Student: The target is a DUF3143 domain-containing protein from Cyanobacteriota: MATLPPAPTPLYNHPLPALEAWLRQLGASQSRSNVAHWDLHRPEWSARIEMEVEELRVSWHQEGRTTARQFPYGLSRADVEAAILAGP

The starting antibody Fv has heavy (HC) and light (LC) chains, each numbered sequentially: VH: QVQLVQSGAEVKKPGSSVKVSCKASGGDLSHLLFSWVRQAPGQGLEYLGWIELYDGTTKYNEKFKGRVTITADKSTSTAYMELSSLRSEDTAVYYCARLKPLPGNYGVTIDYWGQGTMVTVSS VL: DVVMTQSPLSLPVTLGQPASISCRSSQSLVNSYGYTLLYWFQQRPGQSPRRLIYKASDLDSGVPDRFSGSGSGTDFTLKISRVEAEDVGVYYCMQAIQEPPTFGQGTKLEIK

In silico complex, binder last:
């Protein structure tokens, strides 16, 4: 069952399967070579989402530029989702 | 950056209780997690538990469950640790520290420490 | 609980020489994503602990690069390439793989 906690829930309060289900719902694909890495492709940019130890790291790539942000796991899923989908 | 300032040293008799405070300031204090760690003289570090400032969720090291109570006052951004039924072996420096939770049930990490509070238990 | 064992417990070192501290855990500190949840703290005399290294080998912000961490699984090492006077203190390893987090006994580094 892939029921997610409510969207205002901090990321650290998600079981790992729920975080993975959330990333799949965003359209991200888990890397076969590193299970902590997720790749998200959008029409105008792509992103690497890394589930690091102390934060979620996002690297956006657009037109040869790379922009990166780090999101502490204390942030809500809703805020992090909005920030990821906003792009570079 | 979050700053953690603790209450002053205390001298207590066996069988009594002590309550140590830890006030946070600076930085973003929403979803702040406080942890408590103690260090007996000449000894190593021992984890007691943590509290989430805003919702009051707590988690304790089972070794101390029943004797330790961790609380918070979000209006003052202050966490408290109370240890009851004090014994001489509870003599220690008590630290509060910022806790960074890990996703799922993989535990916690500690990155930033208060200055410590000496608690002496003697007859 | 995960047991953390440090050696040596006392480490006298000549200024400018290297130092090496070992830490062993009673179980693997590698999580399901392949991260090693092992941390090193420094406690200078009269001060609270300061984090030096997270993830076994990553230096925390502001930590001099003469410090390094290595190891995986259950055996870990903290190294100081050239000991300075300010490095005097007690060094602790800590595991974060399961609650409660647990610490090694500490290694007291002294200048001889």
């Amino acid at each position: 069952m892939a029921t997610l906690p409510p969207a205002p829930t901090p990321l650290y309060n998600h079981p790992l399967p729920a975080l993975e289900a959330w990333l799949r719902q965003l359209g991200a694909s888990q890397s076969r070579s590193n299970v902590a890495h997720w790749d998200l492709h959008r029409p105008e940019w792509s992103a690497r989402i890394e589930m690091e130890v102390e934060e979620l790291r996002v690297s956006w790539h657009q037109e040869g530029r790379t922009t990166a942000r780090q999101f502490p796991y204390g942030l809500s899923r809703a805020d992090v989702e909005a920030a990821i989908l906003a792009g570079p | 950056q979050v700053q953690l300032v603790q209450s002053g040293a205390e001298v207590k008799k066996p069988g009594s209780s002590v309550k140590v405070s830890c006030k946070a300031s600076g930085g973003d204090l929403s979803h702040l997690l406080f942890s408590w760690v103690r260090q007996a003289p000449g000894q190593g570090l021992e984890y007691l538990g943590w509290i989430e400032l805003y919702d009051g969720t707590t988690k304790y090291n089972e070794k101390f469950k029943g004797r330790v109570t961790i609380t918070a006052d979000k209006s003052t951004s202050t966490a408290y640790m109370e240890l009851s039924s004090l014994r001489s072996e509870d003599t220690a420096v008590y630290y509060c520290a910022r806790l960074k939770p890990l996703p799922g049930n993989y535990g916690v990490t500690i990155d930033y420490w208060g200055q410590g509070t000496m608690v002496t238990v003697s007859s | 609980d995960v047991v953390m064992t440090q050696s040596p417990l006392s480490l006298p070192v000549t200024l400018g020489q290297p130092a090496s501290i070992s830490c062993r855990s009673s179980q693997s500190l590698v999580n399901s994503y392949g991260y090693t949840l092992l941390y090193w703290f420094q406690q200078r005399p009269g001060q609270s602990p300061r984090r030096l290294i997270y993830k076994a080998s990553d230096l925390d912000s502001g930590v001099p690069d003469r410090f390094s961490g290595s190891g995986s699984g259950t055996d870990f090492t903290l190294k100081i390439s050239r000991v300075e006077a300010e490095d005097v203190g007690v060094y602790y390893c800590m595991q974060a793989i399961q609650e409660p987090p647990t610490f090694g006994q500490g290694t007291k580094l002294e200048i001889k």

Tutor: Every structure and binding outcome here is a model's prediction, not a measurement.

Student: The first candidate is HC Thr109Ser. The threonine rests against target Glu54. What happens?

Tutor: Computed binding goes up, and this becomes the baseline. Serine hydrogen-bonds to Glu54, perhaps because losing the methyl lets the hydroxyl turn toward the carboxylate. HC His31 also gains contact with target Leu75, and HC Trp50 with target Tyr12.

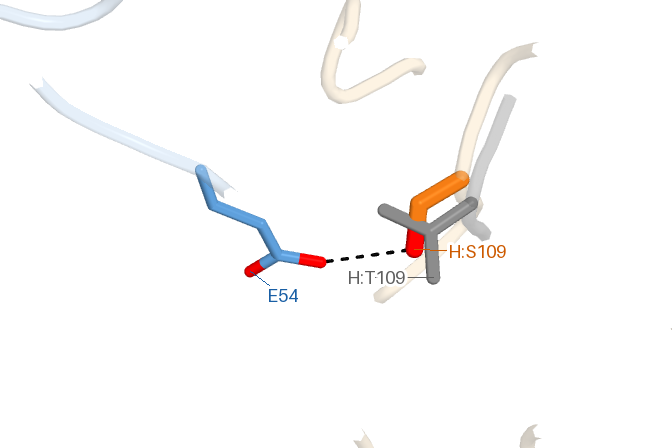
HC Thr109Ser beside target Glu54, with the old side chain gray, the new one orange and the target blue. Only one of the repeated predictions is pictured each time, with dashes for its possible hydrogen bonds; a bond that most other predictions lack is treated as absent in the text.

Student: What about HC His31Asp + HC Lys100Val + LC Tyr35Ala? On the target, the histidine touches Gly74 and Leu75, the lysine Glu54, and the tyrosine Ala36, Glu52, Val53 and the Met51 backbone.

Tutor: It falls far behind in the prediction, with no reliable placement. Losing an aromatic ring and a positive charge near glutamates could both hurt, but the changes can't be separated.

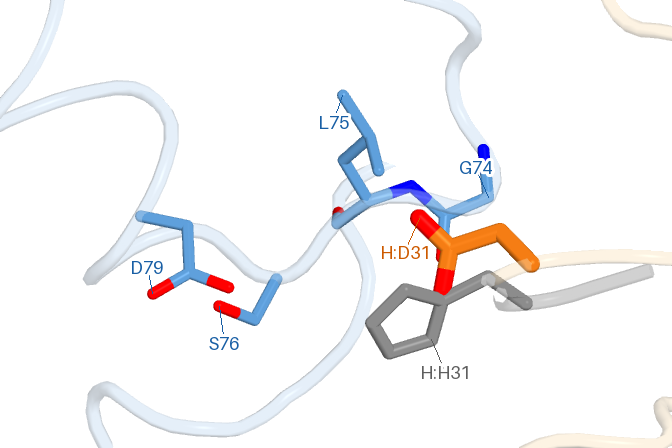
HC His31Asp laid onto the earlier pose, near target Gly74, Leu75, Ser76 and Asp79.

Student: And HC Gly104Leu? The glycine shares a backbone hydrogen bond with target His14.

Tutor: Computed binding holds level, so glycine stays. Leucine leans on target Pro15 while HC Trp50 loses target Tyr12, possibly an even trade.

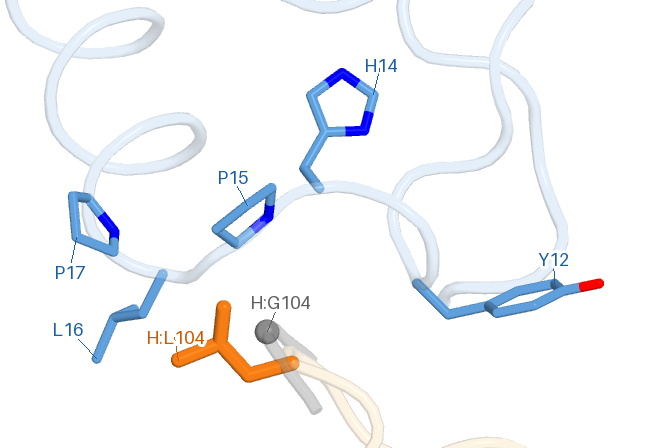
HC Gly104Leu with target Tyr12, His14, Pro15 and Leu16.

Student: HC Ser109His replaces the serine bonded to target Glu54. How does it fare?

Tutor: It is predicted to impair binding. Histidine touches the glutamate without a hydrogen bond, suggesting that the bond is worth more than bulk.

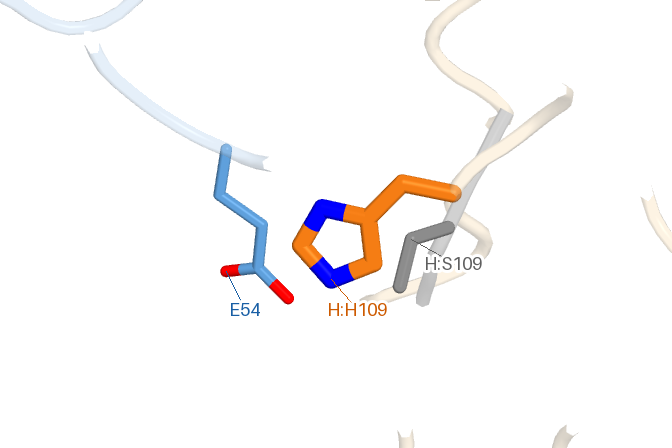
HC Ser109His beside target Glu54.

Student: HC Pro101 lies against target Tyr12 and Tyr73. What does HC Pro101Trp do?

Tutor: Computed binding drops sharply, and no dependable complex emerges. The large indole may not fit, or the CDR-H3 loop may need proline's rigidity.

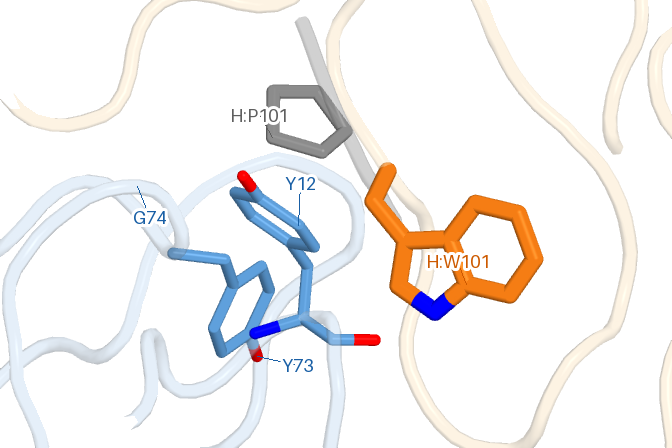
HC Pro101Trp with target Tyr12, Tyr73 and Gly74.

Student: Next is HC Leu102Tyr + LC Tyr33Gly + LC Tyr35Asn. The leucine touches target Val53, and LC Tyr35 meets target Ala36 and Met51 through Val53. LC Tyr33 covers target Leu16, Val35, Ala36 and Met51 and hydrogen-bonds to Glu20.

Tutor: This is predicted to impair binding severely, leaving the arrangement uncertain. Removing both LC rings probably sacrifices much buried surface, though the bulkier HC residue could contribute.

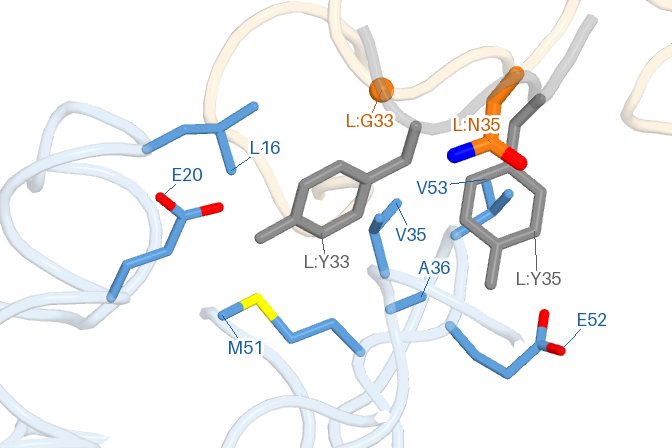
LC Tyr33Gly + LC Tyr35Asn laid onto the earlier pose, near target Leu16, Glu20, Met51 and Val53.

Student: How about HC Ser30Ala, where the serine just grazes target Leu75?

Tutor: Predicted binding is essentially unchanged, and serine stays. Alanine makes no lasting contact, so that light touch probably matters little.

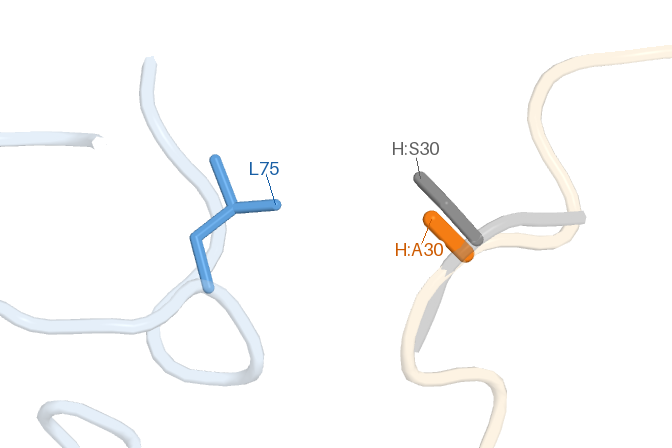
HC Ser30Ala near target Leu75.

Student: And HC Pro101Ile, replacing the proline against target Tyr12 and Tyr73?

Tutor: It comes out behind in the prediction. Isoleucine keeps Tyr12 but loses Tyr73, so being hydrophobic seems no substitute for proline's shape.

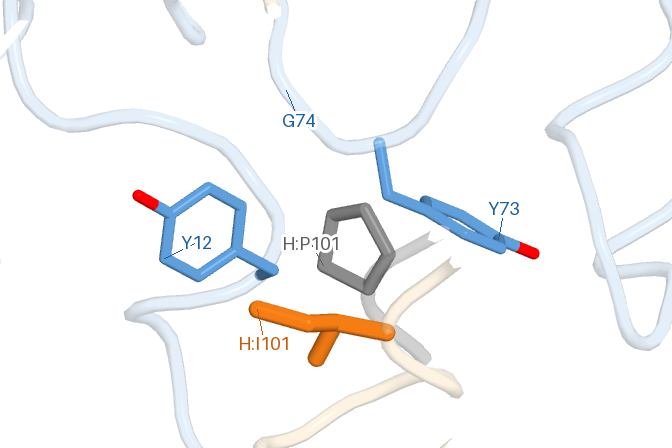
HC Pro101Ile with target Tyr12, Tyr73 and Gly74.

Student: HC Ser30Tyr puts a ring where serine brushes target Leu75. What follows?

Tutor: Computed binding stays about the same, and the baseline stands. Tyrosine finds no steady partner either, which suggests a peripheral position.

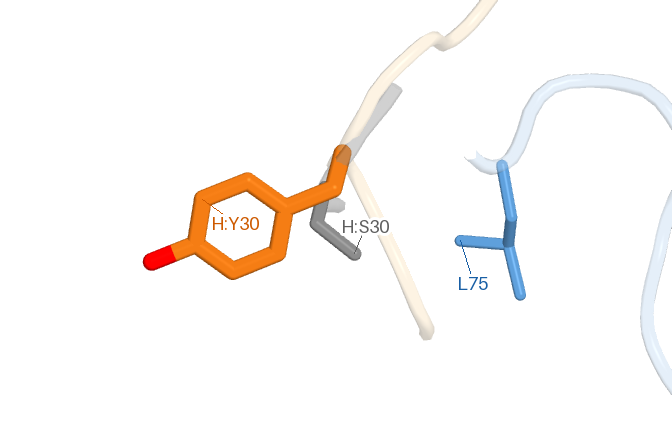
HC Ser30Tyr near target Leu75.

Student: Consider HC Ser109Arg + LC Tyr33Phe + LC Leu37Ile. The serine bonds to target Glu54, the tyrosine to target Glu20, and the leucine rests on target Val53.

Tutor: Computed binding goes down steeply, with no trustworthy structure to inspect. Two hydrogen-bonding hydroxyls disappear and arginine may crowd the site, but no single change can be blamed.

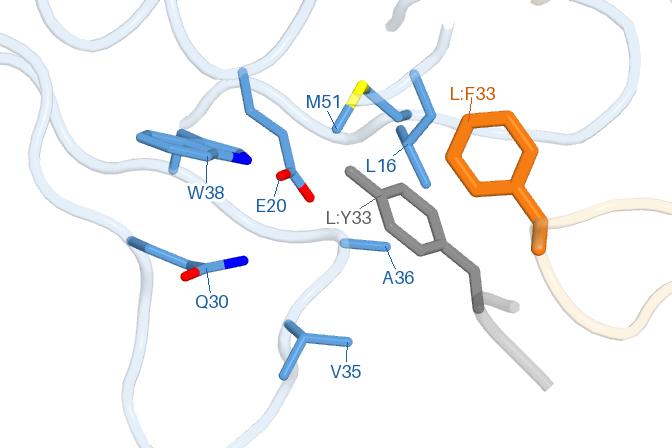
LC Tyr33Phe with target Leu16, Glu20, Gln30 and Met51.

Student: What about HC Pro103Met? This proline touches target Tyr73.

Tutor: It comes out far ahead in the prediction and becomes the baseline. Methionine keeps Tyr73, reaches target Met51 and Val53, and forms a backbone-to-backbone hydrogen bond with Val53. LC Tyr35 also settles against target Met51. The likely benefit is twofold: a flexible side chain fills a hydrophobic patch, and the backbone gains an NH donor that proline lacks.

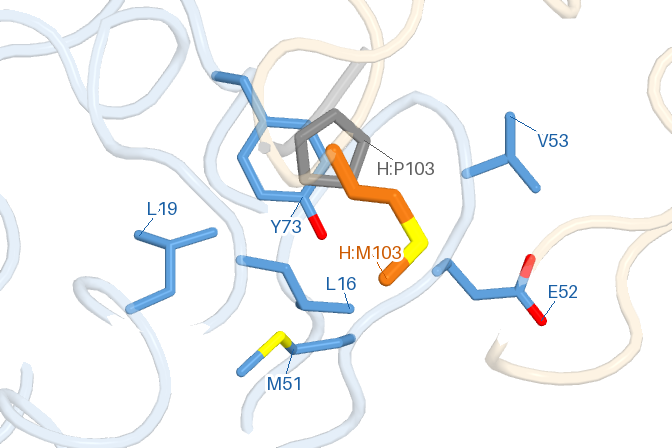
HC Pro103Met with target Met51, Val53 and Tyr73.

Student: Then HC Tyr106Ala + HC Ser109Leu + LC Tyr33Phe? HC Tyr106 skims target Leu16, the serine bonds to target Glu54, and LC Tyr33 covers its hydrophobic patch while bonding to target Glu20.

Tutor: It is predicted to impair binding greatly, and the antibody has no settled position. The same two hydrogen-bonding hydroxyls are removed again, a plausible cause, though losing the HC ring may also matter.

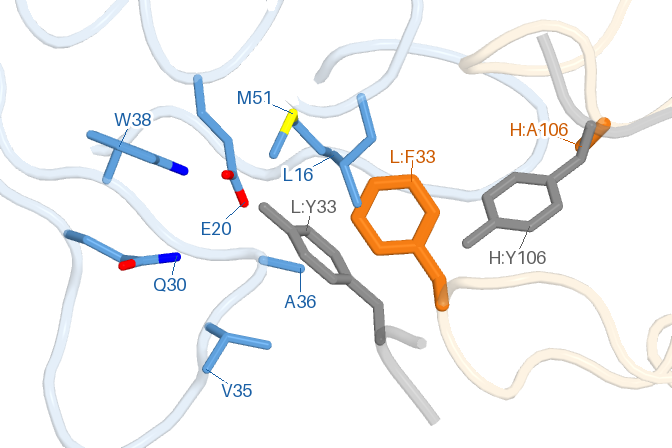
LC Tyr33Phe + HC Tyr106Ala with target Leu16, Glu20, Trp38 and Met51.

Student: HC Asp55 has no steady target contact. What does HC Asp55Val do?

Tutor: The prediction is about even, so the baseline stays. Valine doesn't engage the target here either.

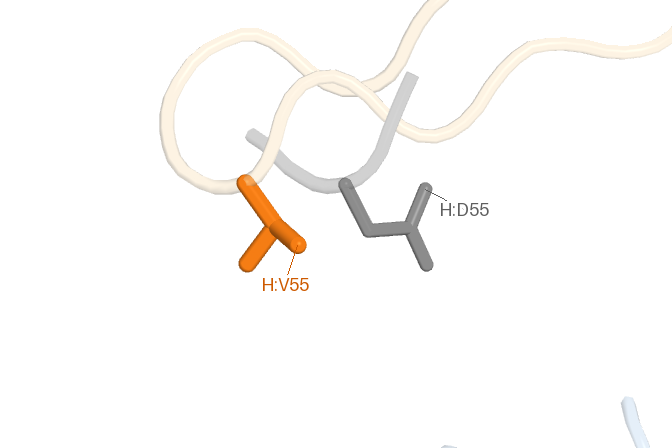
HC Asp55Val, with no target residue near enough to draw.

Student: And HC Glu52Asp + HC Asp55Val + HC Thr57Asn? The glutamate only brushes target Tyr12, and the others lack steady partners.

Tutor: Together they are predicted to improve binding, and all three enter the baseline. HC Asp52 and HC Asn57 hydrogen-bond to target Tyr12, with the aspartate also pressing against it. HC Val55 now meets target Pro10. HC Pro101 regains target Tyr73, while HC His31 loses target Gly74. Since valine alone was neutral, the gain probably needs at least one of the polar changes.

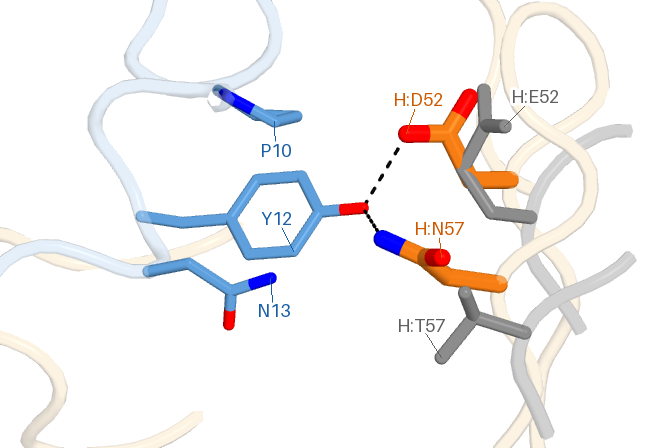
HC Glu52Asp + HC Thr57Asn with target Pro10, Tyr12 and Asn13.

Student: HC Asn57Gln lengthens the amide bonded to target Tyr12. What is the result?

Tutor: Computed binding hardly moves, and asparagine stays. Glutamine bonds to target Asn13 instead, so one bond may replace the other, or neither may count for much.

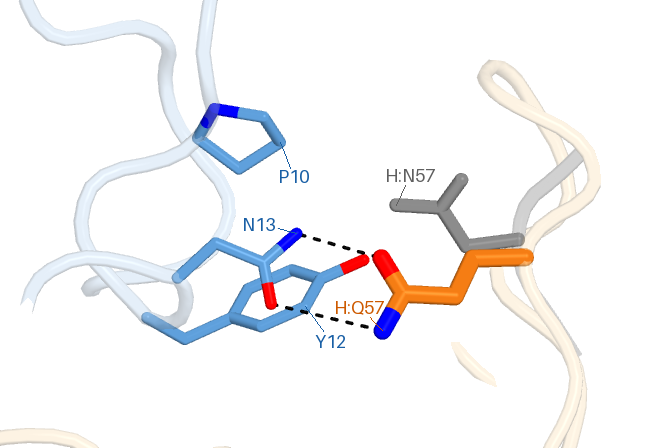
HC Asn57Gln with target Pro10, Tyr12 and Asn13.

Student: How about HC Gly104Asp + HC Ser109Thr + LC Tyr35Arg? On the target, the glycine grazes His14, Pro15, Leu16 and Leu19, the serine bonds to Glu54, and the tyrosine meets Ala36 and Met51 through Val53.

Tutor: Computed binding goes down. Aspartate finds no steady partner, and threonine touches Glu54 without the hydrogen bond. Arginine keeps Val53 and the Met51 backbone bond and adds a salt bridge to Glu52, but loses Ala36. Among other shifts, HC Lys100 gains a salt bridge to target Glu54, and LC Tyr33 loses a bond to target Gln30. The new charge pairs apparently don't repay the losses.

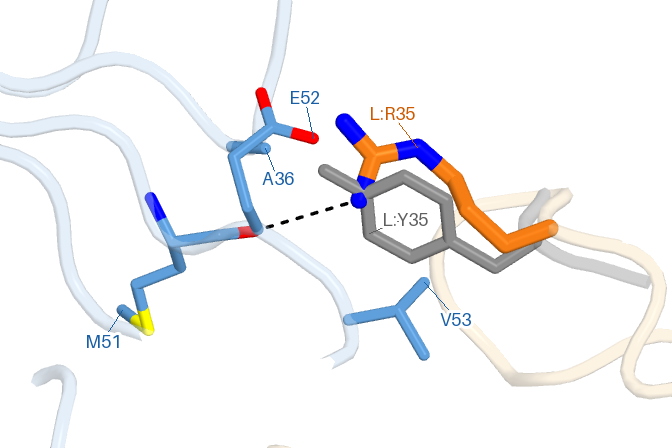
LC Tyr35Arg with target Ala36, Met51, Glu52 and Val53.

Student: What of HC Pro101Glu, at the proline touching target Tyr12 and Tyr73?

Tutor: It comes out behind in the prediction. Glutamate keeps both tyrosines and adds a hydrogen bond to the target Gly74 backbone, so the contacts don't explain this. Lost rigidity or a partly buried charge might.

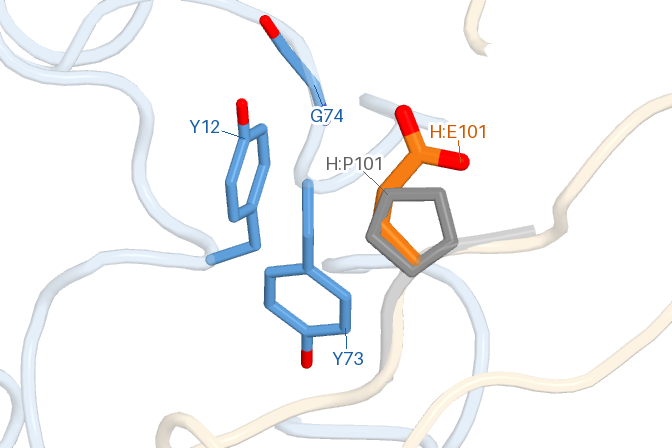
HC Pro101Glu with target Tyr12, Tyr73 and Gly74.

Student: And LC Tyr33Asp? The tyrosine lies across target Leu16, Val35, Ala36 and Met51, bonding to Glu20 and Gln30.

Tutor: Computed binding falls a long way. Aspartate puts a negative charge near target Glu20. That repulsion and the missing ring probably outweigh new hydrogen bonds from HC His31 to target Gly74 and from LC Tyr39 to target Glu54.

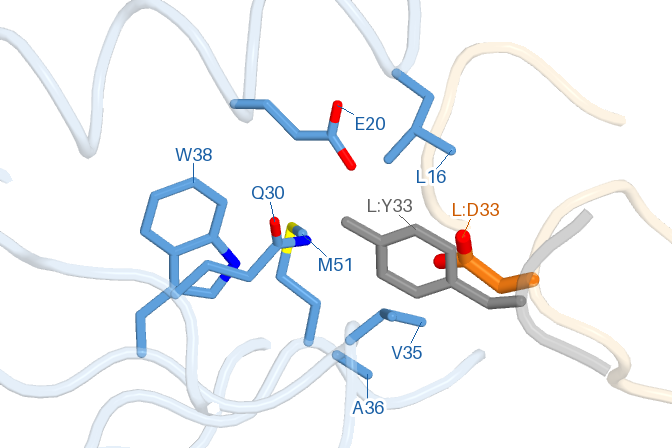
LC Tyr33Asp with target Leu16, Glu20, Gln30 and Met51.

Student: Which candidate ranks highest overall?

Tutor: The one carrying HC Glu52Asp + HC Asp55Val + HC Thr57Asn + HC Pro103Met + HC Thr109Ser. It is far ahead of the start in predicted binding, with a confidently modelled interface: VH: QVQLVQSGAEVKKPGSSVKVSCKASGGDLSHLLFSWVRQAPGQGLEYLGWIDLYVGNTKYNEKFKGRVTITADKSTSTAYMELSSLRSEDTAVYYCARLKPLMGNYGVSIDYWGQGTMVTVSS VL: DVVMTQSPLSLPVTLGQPASISCRSSQSLVNSYGYTLLYWFQQRPGQSPRRLIYKASDLDSGVPDRFSGSGSGTDFTLKISRVEAEDVGVYYCMQAIQEPPTFGQGTKLEIK

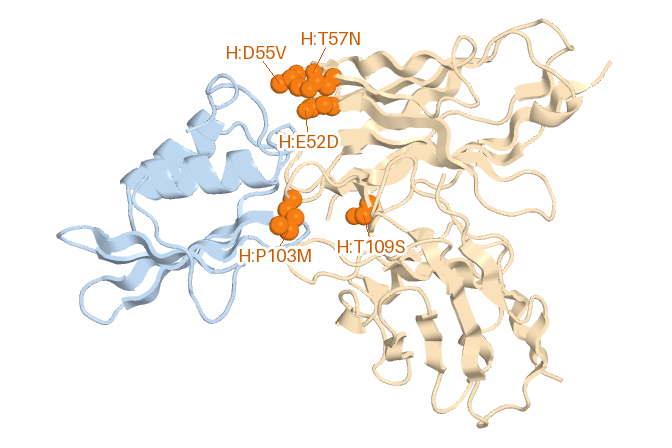
The final complex, with the target pale blue, the binder pale orange and side chains that differ from the start as orange spheres.

Student: So what does this target want from a binder?

Tutor: The predictions favor hydrophobic cover over target Met51, Val53 and Tyr73. Methionine at HC 103 supplies it along with a backbone hydrogen bond, while HC Leu102 and LC Leu37 also meet Val53. At HC 101, proline is preferred to tryptophan, isoleucine and glutamate, so nearby prolines can play very different roles.

They also favor tyrosines at LC 33 and LC 35, each combining a broad ring with hydrogen bonding, although LC 35 was changed only in combinations. Target Glu54 is best served by a small hydrogen-bonding serine at HC 109, with LC Arg51 and LC Lys55 making salt bridges to target Glu54 and Glu52 respectively. Around target Tyr12 and Pro10, HC Asp52, HC Val55 and an amide at HC 57 are favored as a group. HC 30 tolerates alanine or tyrosine, and HC 104 leucine, without predicted gain.

The predictions argue against bulk at HC 109, replacing HC Pro101, stripping the LC tyrosines, and placing a negative charge beside target Glu20.